User: The target is an Xcc1710-like domain-containing protein from Gammaproteobacteria bacterium SG8_31, possibly just one domain of it. The binder is an antibody Fv.

Target: MTLDQPSNVNLITAVSPGEIRVGERVIRTSVIIGTRDIIPDWPVASMQRIDETDIAPVLELEPEILLLGSGRQLVFPRQEIYGQVLGRNVGLEVMDTAAACRTFNILAAEGRRVAAALILD

Starting binder: VH: QVQLVESGGGLVQPGGSLRLSCAASGFTFSSYSMSWVRQAPGKGLEWVSAIFSRGGNTYYADSVKGRFTISRDNSKNTLYLQMNSLRAEDTAVYYCARDRFTLAHLRWFDVWGQGTLVTVSS VL: QSALTQPASVSGSPGQSITISCTGTSSDVGFSAYVSWYQQHPGKAPKLMIYGDSKRPSGVSNRFSGSKSGNTASLTISGLQAGDEADYYCSSPGVTGLTFVFGTGTKVEIK

Backbone model:
């Protein structure tokens, strides 16, 4: 049985300095995006200052894979973040925010349970 | 031997329709995303459409959106392109290609068919 | 959606090295948008030569190498041979990653 993918799965349609578009919605803050969820106003402005309390709401979406977008440049988080995410049996991929947006779209299009936690800097 | 073979090309008048087929062999077709890429005579390559392996999500270049429909029949190992409302600028060799990607946001076309020619003219 | 810019042609003598450039914006080419390269002989289908900016698939000669710096990707062919005379295209994912953009194409000519 072949089913059409629903059009209500989030699609990140643009990324530019200070702005992410999801479908027709414009977001100007750091944001968490699941396949059907958008959690705006994520209080993280840089990867250097991220901690475990910032990651907890992303993990509440129960993704298979967490994409962590570090802003315009690739920056890796501290090891405690890796331990937190991997300890929940969630895959973690760290990349710049534009790459995370592209990867989110592909994984969501493939029907995977993905969440993108995206820093806008 | 991984192989893709296109068929269904030919001459059609503007406003007409054609359906292209791409027969796949030598790999597990249902596990791979697939794309159509075209090339007008004497011109470069232009991506046309993709269909993803799971869920059947489809995507189109703006130049064909609303007129072309990509589909697949995994039981027949066949990719299709239904082309409606054809225009002279759709004249091209149409290739099917195996569409690969990884979690590291890499994407590429590793296997190509030999192409089928579509000519749209009065 | 803009095509990636390549020179129309590049020529070289047998045994020389040549480099083909592929230039886009930072969203098209750069760290976040990996480039692949395709060779196409007249009347034939394209063949993948490089993916992931610099990776060669099995069966592609090590005379072909890819690199990227800033918004420019490069394909280098060393030890140029008659069989390398073909058109070469770069490509990268579009803004969403769900679409693709090809370069304008470069004809390689052997003197």
């Amino acid at each position: 049985m072949t089913l059409d993918q629903p059009s209500n799965v989030n699609l990140i349609t643009a990324v530019s300095p200070g702005e992410i578009r999801v479908g027709e919605r414009v977001i100007r803050t750091s944001v968490i995006i699941g396949t059907r969820d958008i959690i705006p106003d994520w209080p993280v402005a840089s990867m250097q200052r991220i901690d475990e309390t910032d990651i907890a709401p992303v993990l509440e979406l129960e993704p298979e894979i967490l994409l962590l977008g570090s802003g315009r440049q690739l920056v890796f988080p501290r090891q405690e973040i890796y331990g937190q995410v991997l300890g929940r049996n969630v895959g973690l991929e760290v990349m710049d925010t534009a790459a995370a947006c592209r990867t989110f779209n592909i994984l969501a299009a493939e029907g995977r349970r993905v969440a993108a936690a995206l820093i806008l800097d | 031997q991984v192989q893709l073979v296109e068929s269904g090309g030919g001459l059609v008048q503007p406003g007409g329709s054609l359906r292209l087929s791409c027969a796949a062999s030598g790999f597990t077709f249902s596990s791979y995303s697939m794309s159509w890429v075209r090339q007008a005579p004497g011109k470069g390559l232009e991506w046309v459409s993709a269909i993803f392996s799971r869920g059947g999500n489809t995507y189109y270049a703006d130049s064909v959106k609303g007129r072309f429909t990509i589909s697949r029949d995994n039981s027949k190992n066949t990719l299709y392109l239904q082309m409606n409302s054809l225009r002279a600028e759709d004249t091209a060799v149409y290739y099917c290609a195996r569409d690969r990607f990884t979690l590291a946001h890499l994407r590429w076309f590793d296997v190509w068919g030999q192409g089928t020619l579509v000519t749209v003219s009065s | 959606q803009s095509a990636l810019t390549q020179p129309a042609s590049v020529s070289g003598s047998p045994g020389q090295s040549i480099t083909i450039s592929c230039t886009g914006t930072s969203s098209d080419v750069g760290f976040s948008a990996y480039v692949s390269w395709y060779q196409q002989h007249p009347g034939k289908a394209p063949k993948l030569m490089i993916y992931g900016d610099s990776k060669r698939p099995s069966g592609v000669s090590n005379r072909f190498s890819g690199s990227k710096s800033g918004n420019t990707a490069s394909l280098t062919i060393s030890g140029l041979q008659a069989g390398d005379e073909a058109d070469y295209y770069c490509s990268s994912p579009g803004v969403t990653g769900l679409t693709f953009v090809f370069g304008t194409g470069t004809k390689v000519e052997i003197k």

Where is the site?

Model: It centres on a helical stretch of the target, from A98 to E110, with neighbouring strands and loops. All structures and outcomes here are computational estimates, and none is measured. H: and L: mark the binder's heavy and light chains, and target residues have no prefix. Numbering is sequential along each chain.

User: Does H:D99->L compromise binding relative to the starting design?

Model: No, it's a predicted improvement, and this mutant becomes the baseline. Neither side chain at this CDR-H3 position holds a steady target contact. Elsewhere, H:L106 gains packing against T103, while H:Y59 loses its contact with A109, H:F101 with E110, and H:H105 with M95. Removing the charge may reshape the loop, but the contacts don't establish the cause.

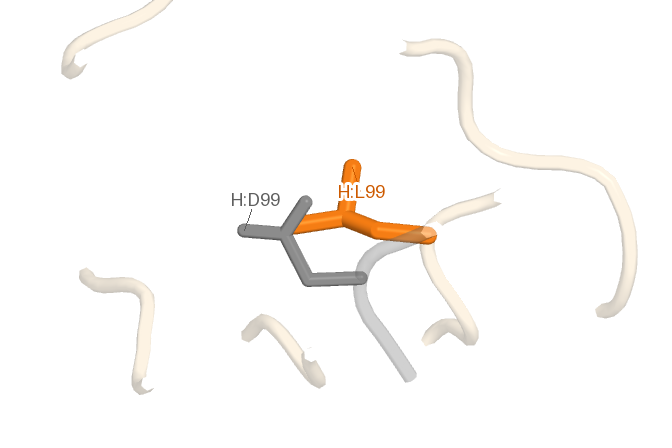
H:D99->L, with the old side chain gray and the new one orange; target residues, blue in close-ups, are too distant to appear here. Here and below, any dashes link polar atoms that lie close in one sampled model; the description keeps to bonds found in a majority of the models.

User: Is the L:L98->N version a better binder than the baseline?

Model: No, it's predicted to be far poorer. This CDR-L3 leucine rests against N105 and I106, and with asparagine the binder cannot be placed reliably. A polar amide probably makes a poor substitute for that nonpolar packing.

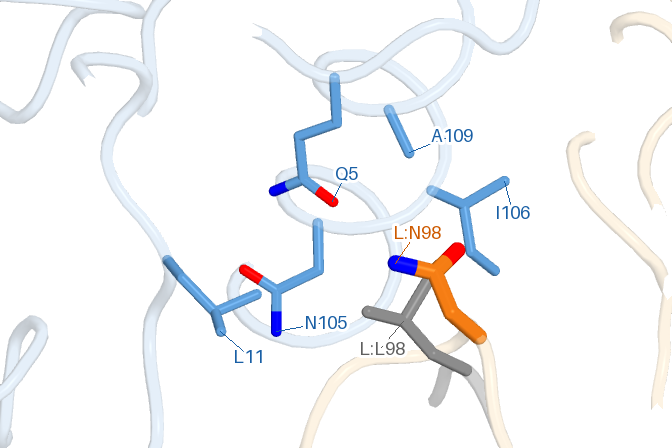
L:L98->N with target residues Q5, L11, N105, I106 and A109.

User: Say whether L:S32->L hurts or helps.

Model: It hurts predicted binding badly. The CDR-L1 serine hydrogen-bonds to D96 and, through its backbone, to R102. The mutant has no dependable pose, but leucine lacks the hydroxyl and may crowd the acidic D96.

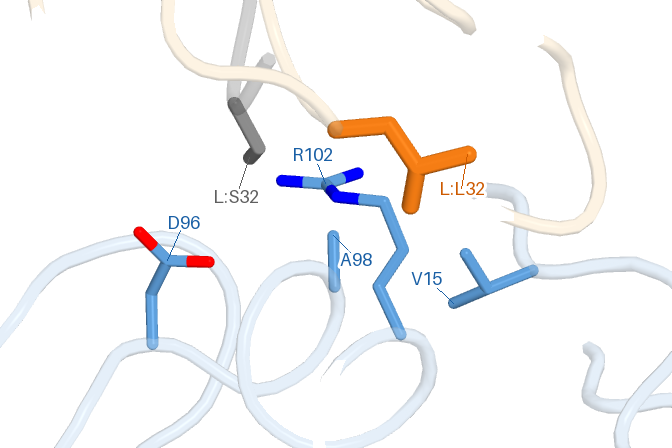
L:S32->L laid onto the baseline's pose, with target residues V15, D96, A98 and R102.

User: If the binder carries L:T96->V, does binding get stronger?

Model: No, it's expected to weaken sharply. This CDR-L3 threonine makes a backbone hydrogen bond to N105, and the mutant's placement is uncertain. Valine has a similar shape and the same backbone groups, so the missing hydroxyl may matter, though the contacts don't show how.

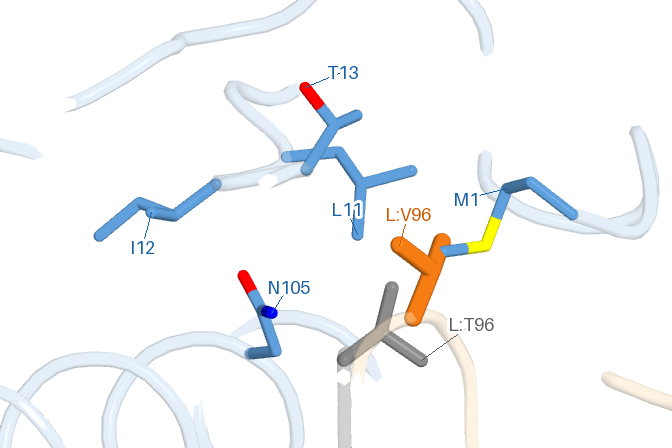
L:T96->V laid onto the baseline's pose, with target residues M1, L11, I12, T13 and N105.

User: Would H:L103->F be preferred over the baseline?

Model: Yes, it's predicted to bind better and is carried forward. Leucine at this CDR-H3 position lies against E93 and L107. Phenylalanine keeps both and adds M95 and T103, suggesting that its broad ring covers this partly hydrophobic patch more fully.

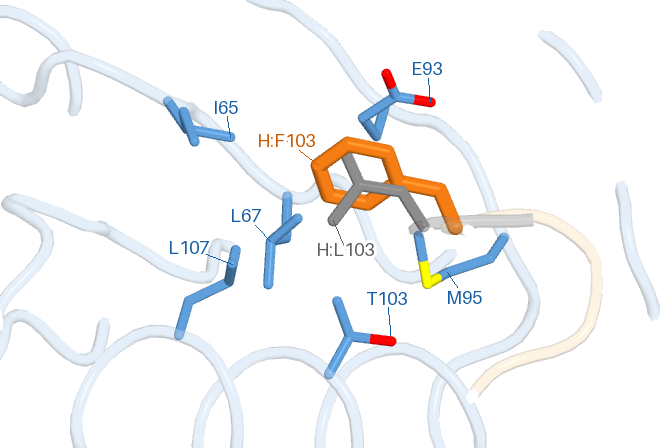
H:L103->F with target residues I65, L67, E93, M95, T103 and L107.

User: Does H:L106->G compromise binding?

Model: No, computed binding improves, and the mutation joins the baseline. The CDR-H3 leucine leans on R102, whereas glycine has no lasting target contact. Losing a contact doesn't explain a gain, but glycine may relieve crowding or let the loop bend more favorably.

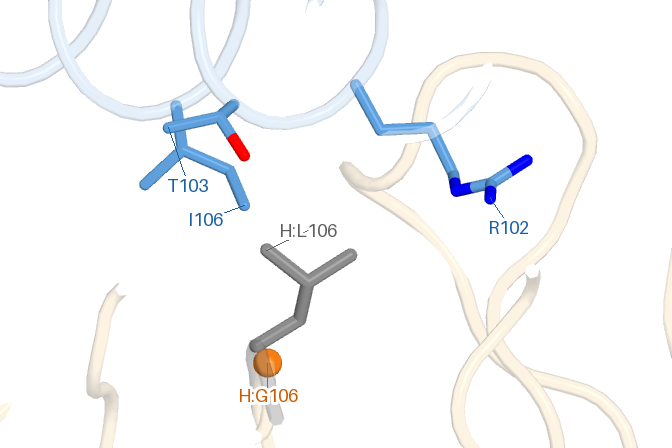
H:L106->G with target residues R102, T103 and I106.

User: Is the L:T96->Y mutant a better binder than this baseline?

Model: No, it's a poorer one in the predictions. Tyrosine keeps the backbone bond to N105 and adds packing against T13, while H:Y59 picks up A109. These additions don't account for the decline, though the large ring may be awkward for CDR-L3 to accommodate.

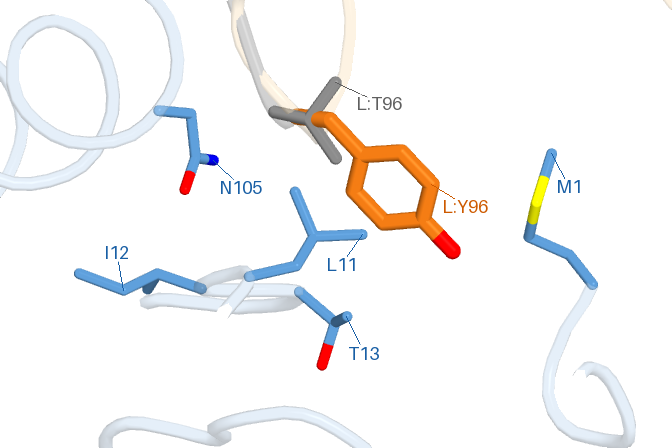
L:T96->Y with target residues M1, L11, I12, T13 and N105.

User: Say whether L:F31->Y hurts or helps.

Model: Neither: modelled binding is about the same, so phenylalanine stays. Both rings at this CDR-L1 position sit against V15, S16 and A98, with a backbone hydrogen bond to R102. Tyrosine also reaches R72, but the shared contacts seem to be what counts.

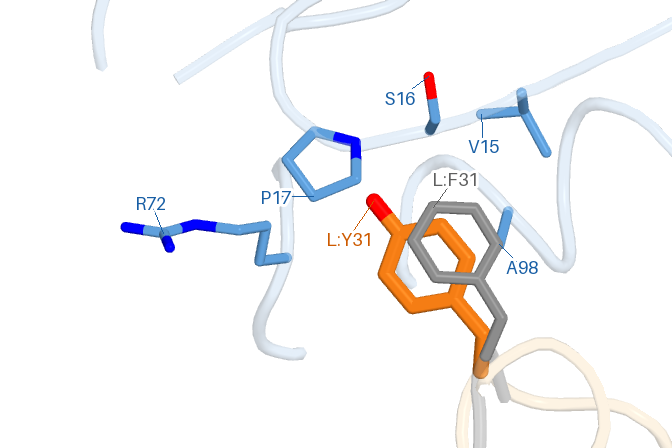
L:F31->Y with target residues V15, S16, P17, R72 and A98.

User: If the binder carries H:F101->L, does binding get stronger?

Model: No, it's predicted to become much weaker. Either residue at this CDR-H3 position meets I106, so the contact partner alone doesn't explain the drop. The flat ring may cover I106 or brace the loop in a way that leucine cannot.

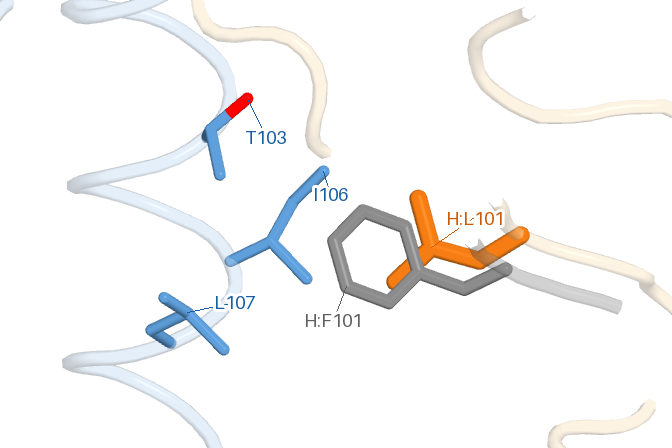
H:F101->L with target residues T103, I106 and L107.

User: Would H:G56->A be preferred for engaging the target?

Model: No, neither version is expected to bind better, and the baseline stands. The CDR-H2 glycine makes no consistent contact, and alanine only grazes target residues L3 and D4. A methyl group at the rim probably buries too little surface to matter.

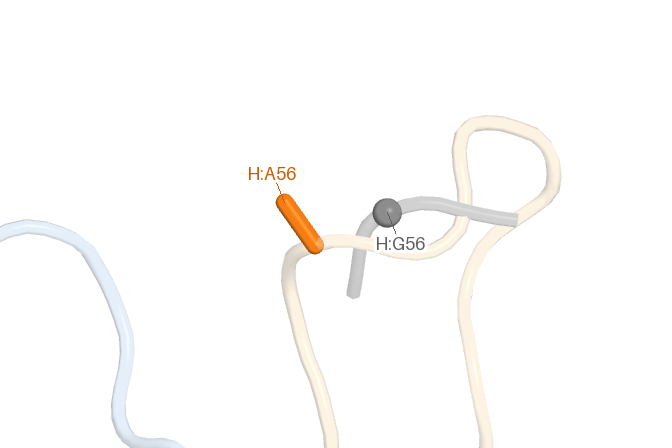
H:G56->A, with no target residue near enough to draw.

User: Does L:L98->H compromise binding?

Model: Yes, severely, according to the prediction. Histidine retains leucine's contacts with N105 and I106 and adds hydrogen bonds to Q5 and the backbone of D4. Together with the asparagine result, this suggests that burying polar atoms here costs more than new hydrogen bonds repay.

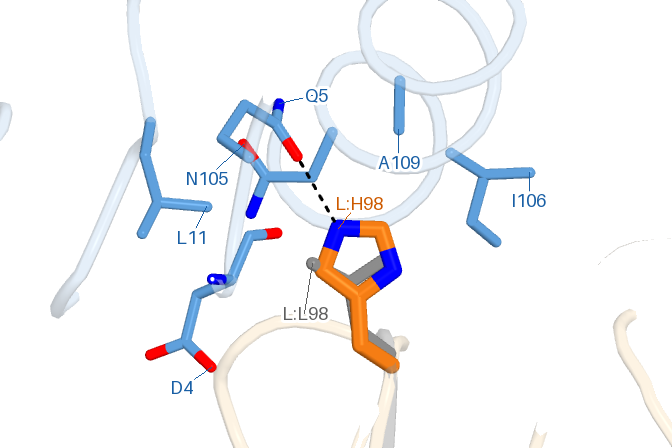
L:L98->H with target residues D4, Q5, L11, N105, I106 and A109.

User: Is the L:V95->I version a better binder than the baseline?

Model: No, they're predicted to be on par, so valine remains. This CDR-L3 valine only brushes T13, A14, V15 and R102. The slightly longer isoleucine settles against A14, apparently too small a change to register.

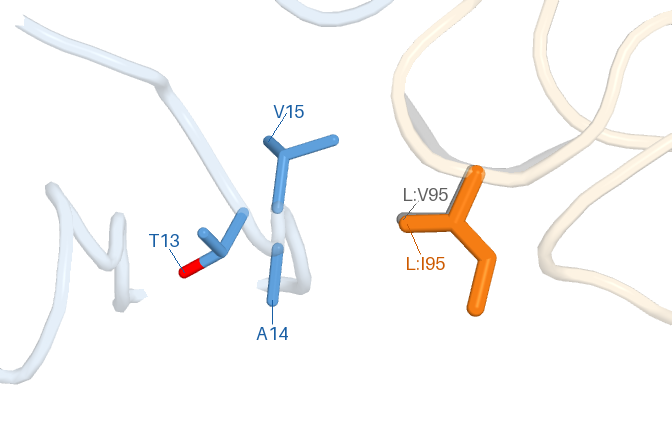
L:V95->I with target residues T13, A14 and V15.

User: Say whether L:T96->V hurts or helps on the present baseline.

Model: It again hurts computed binding greatly. Valine lies against target residues M1, L3 and L11, and the backbone bond to N105 passes to L:V95. L:F31 gains P17, but H:F101 loses I106 and L:L98 loses N105. The more hydrophobic side chain may draw the loop toward the target's N-terminus at the expense of packing on the helix.

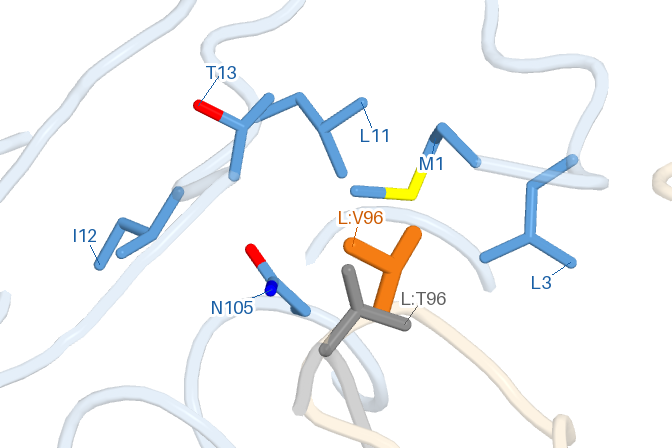
L:T96->V with target residues M1, L3, L11, I12, T13 and N105.

User: If the binder carries L:G94->Y, does binding get stronger?

Model: No, it's expected to weaken instead. The CDR-L3 glycine just skims R102, and tyrosine finds no stable contact. The contacts say little here, but the loop may need glycine's small size or backbone freedom.

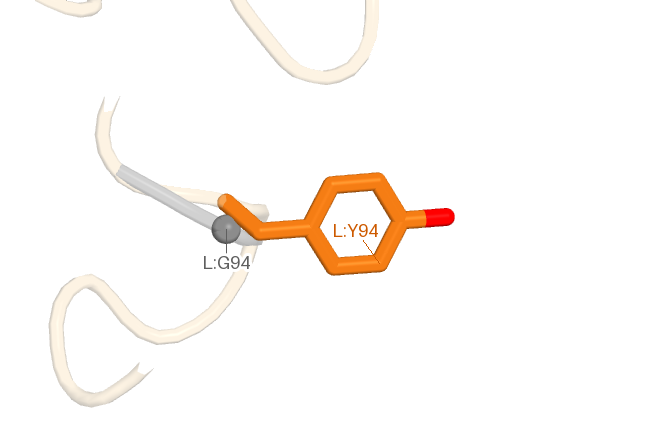
L:G94->Y, with no target residue near enough to draw.

User: Which design comes out best overall?

Model: The one combining H:D99->L, H:L103->F and H:L106->G. It's predicted to bind far better than the start, with moderate confidence in the modelled interface.

Its sequence: VH: QVQLVESGGGLVQPGGSLRLSCAASGFTFSSYSMSWVRQAPGKGLEWVSAIFSRGGNTYYADSVKGRFTISRDNSKNTLYLQMNSLRAEDTAVYYCARLRFTFAHGRWFDVWGQGTLVTVSS VL: QSALTQPASVSGSPGQSITISCTGTSSDVGFSAYVSWYQQHPGKAPKLMIYGDSKRPSGVSNRFSGSKSGNTASLTISGLQAGDEADYYCSSPGVTGLTFVFGTGTKVEIK

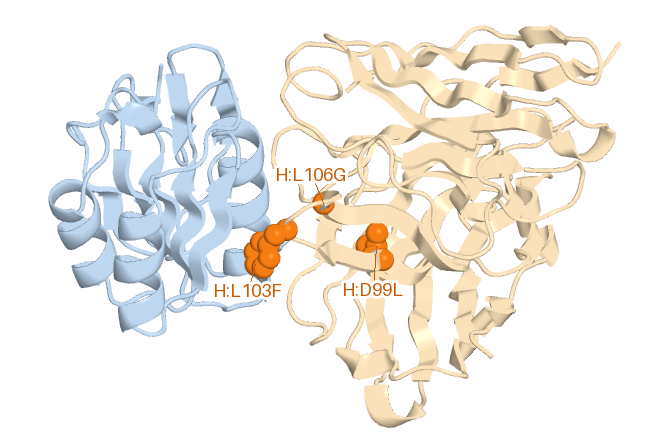
The whole final complex, with the target pale blue, the binder pale orange and side chains that differ from the start as orange spheres.

User: What does this target want from a binder?

Model: The predictions favor hydrophobic coverage of the helix around I106, where H:F52, H:F101, H:R107 and L:L98 gather. They prefer phenylalanine over leucine at both H:101 and H:103, the latter spanning E93, M95, T103 and L107, and nonpolar leucine at L:98. Either phenylalanine or tyrosine serves at L:31.

Hydrogen bonds surround this packing: small, polar L:S32 to D96, the L:F31 backbone to R102, the L:T96 backbone to N105, and H:N57 to the backbone of A109. The roles of H:F52, H:N57 and H:R107 rest on modelled contacts alone, since no mutant tests them. Leucine at H:99 and glycine at H:106 are also favored, perhaps for shaping CDR-H3.

The predictions argue against polar replacements for L:L98, leucine at L:32, valine or tyrosine at L:96, and tyrosine at L:94. Extra contacts alone are a poor guide, since several mutants add them with no gain in predicted binding.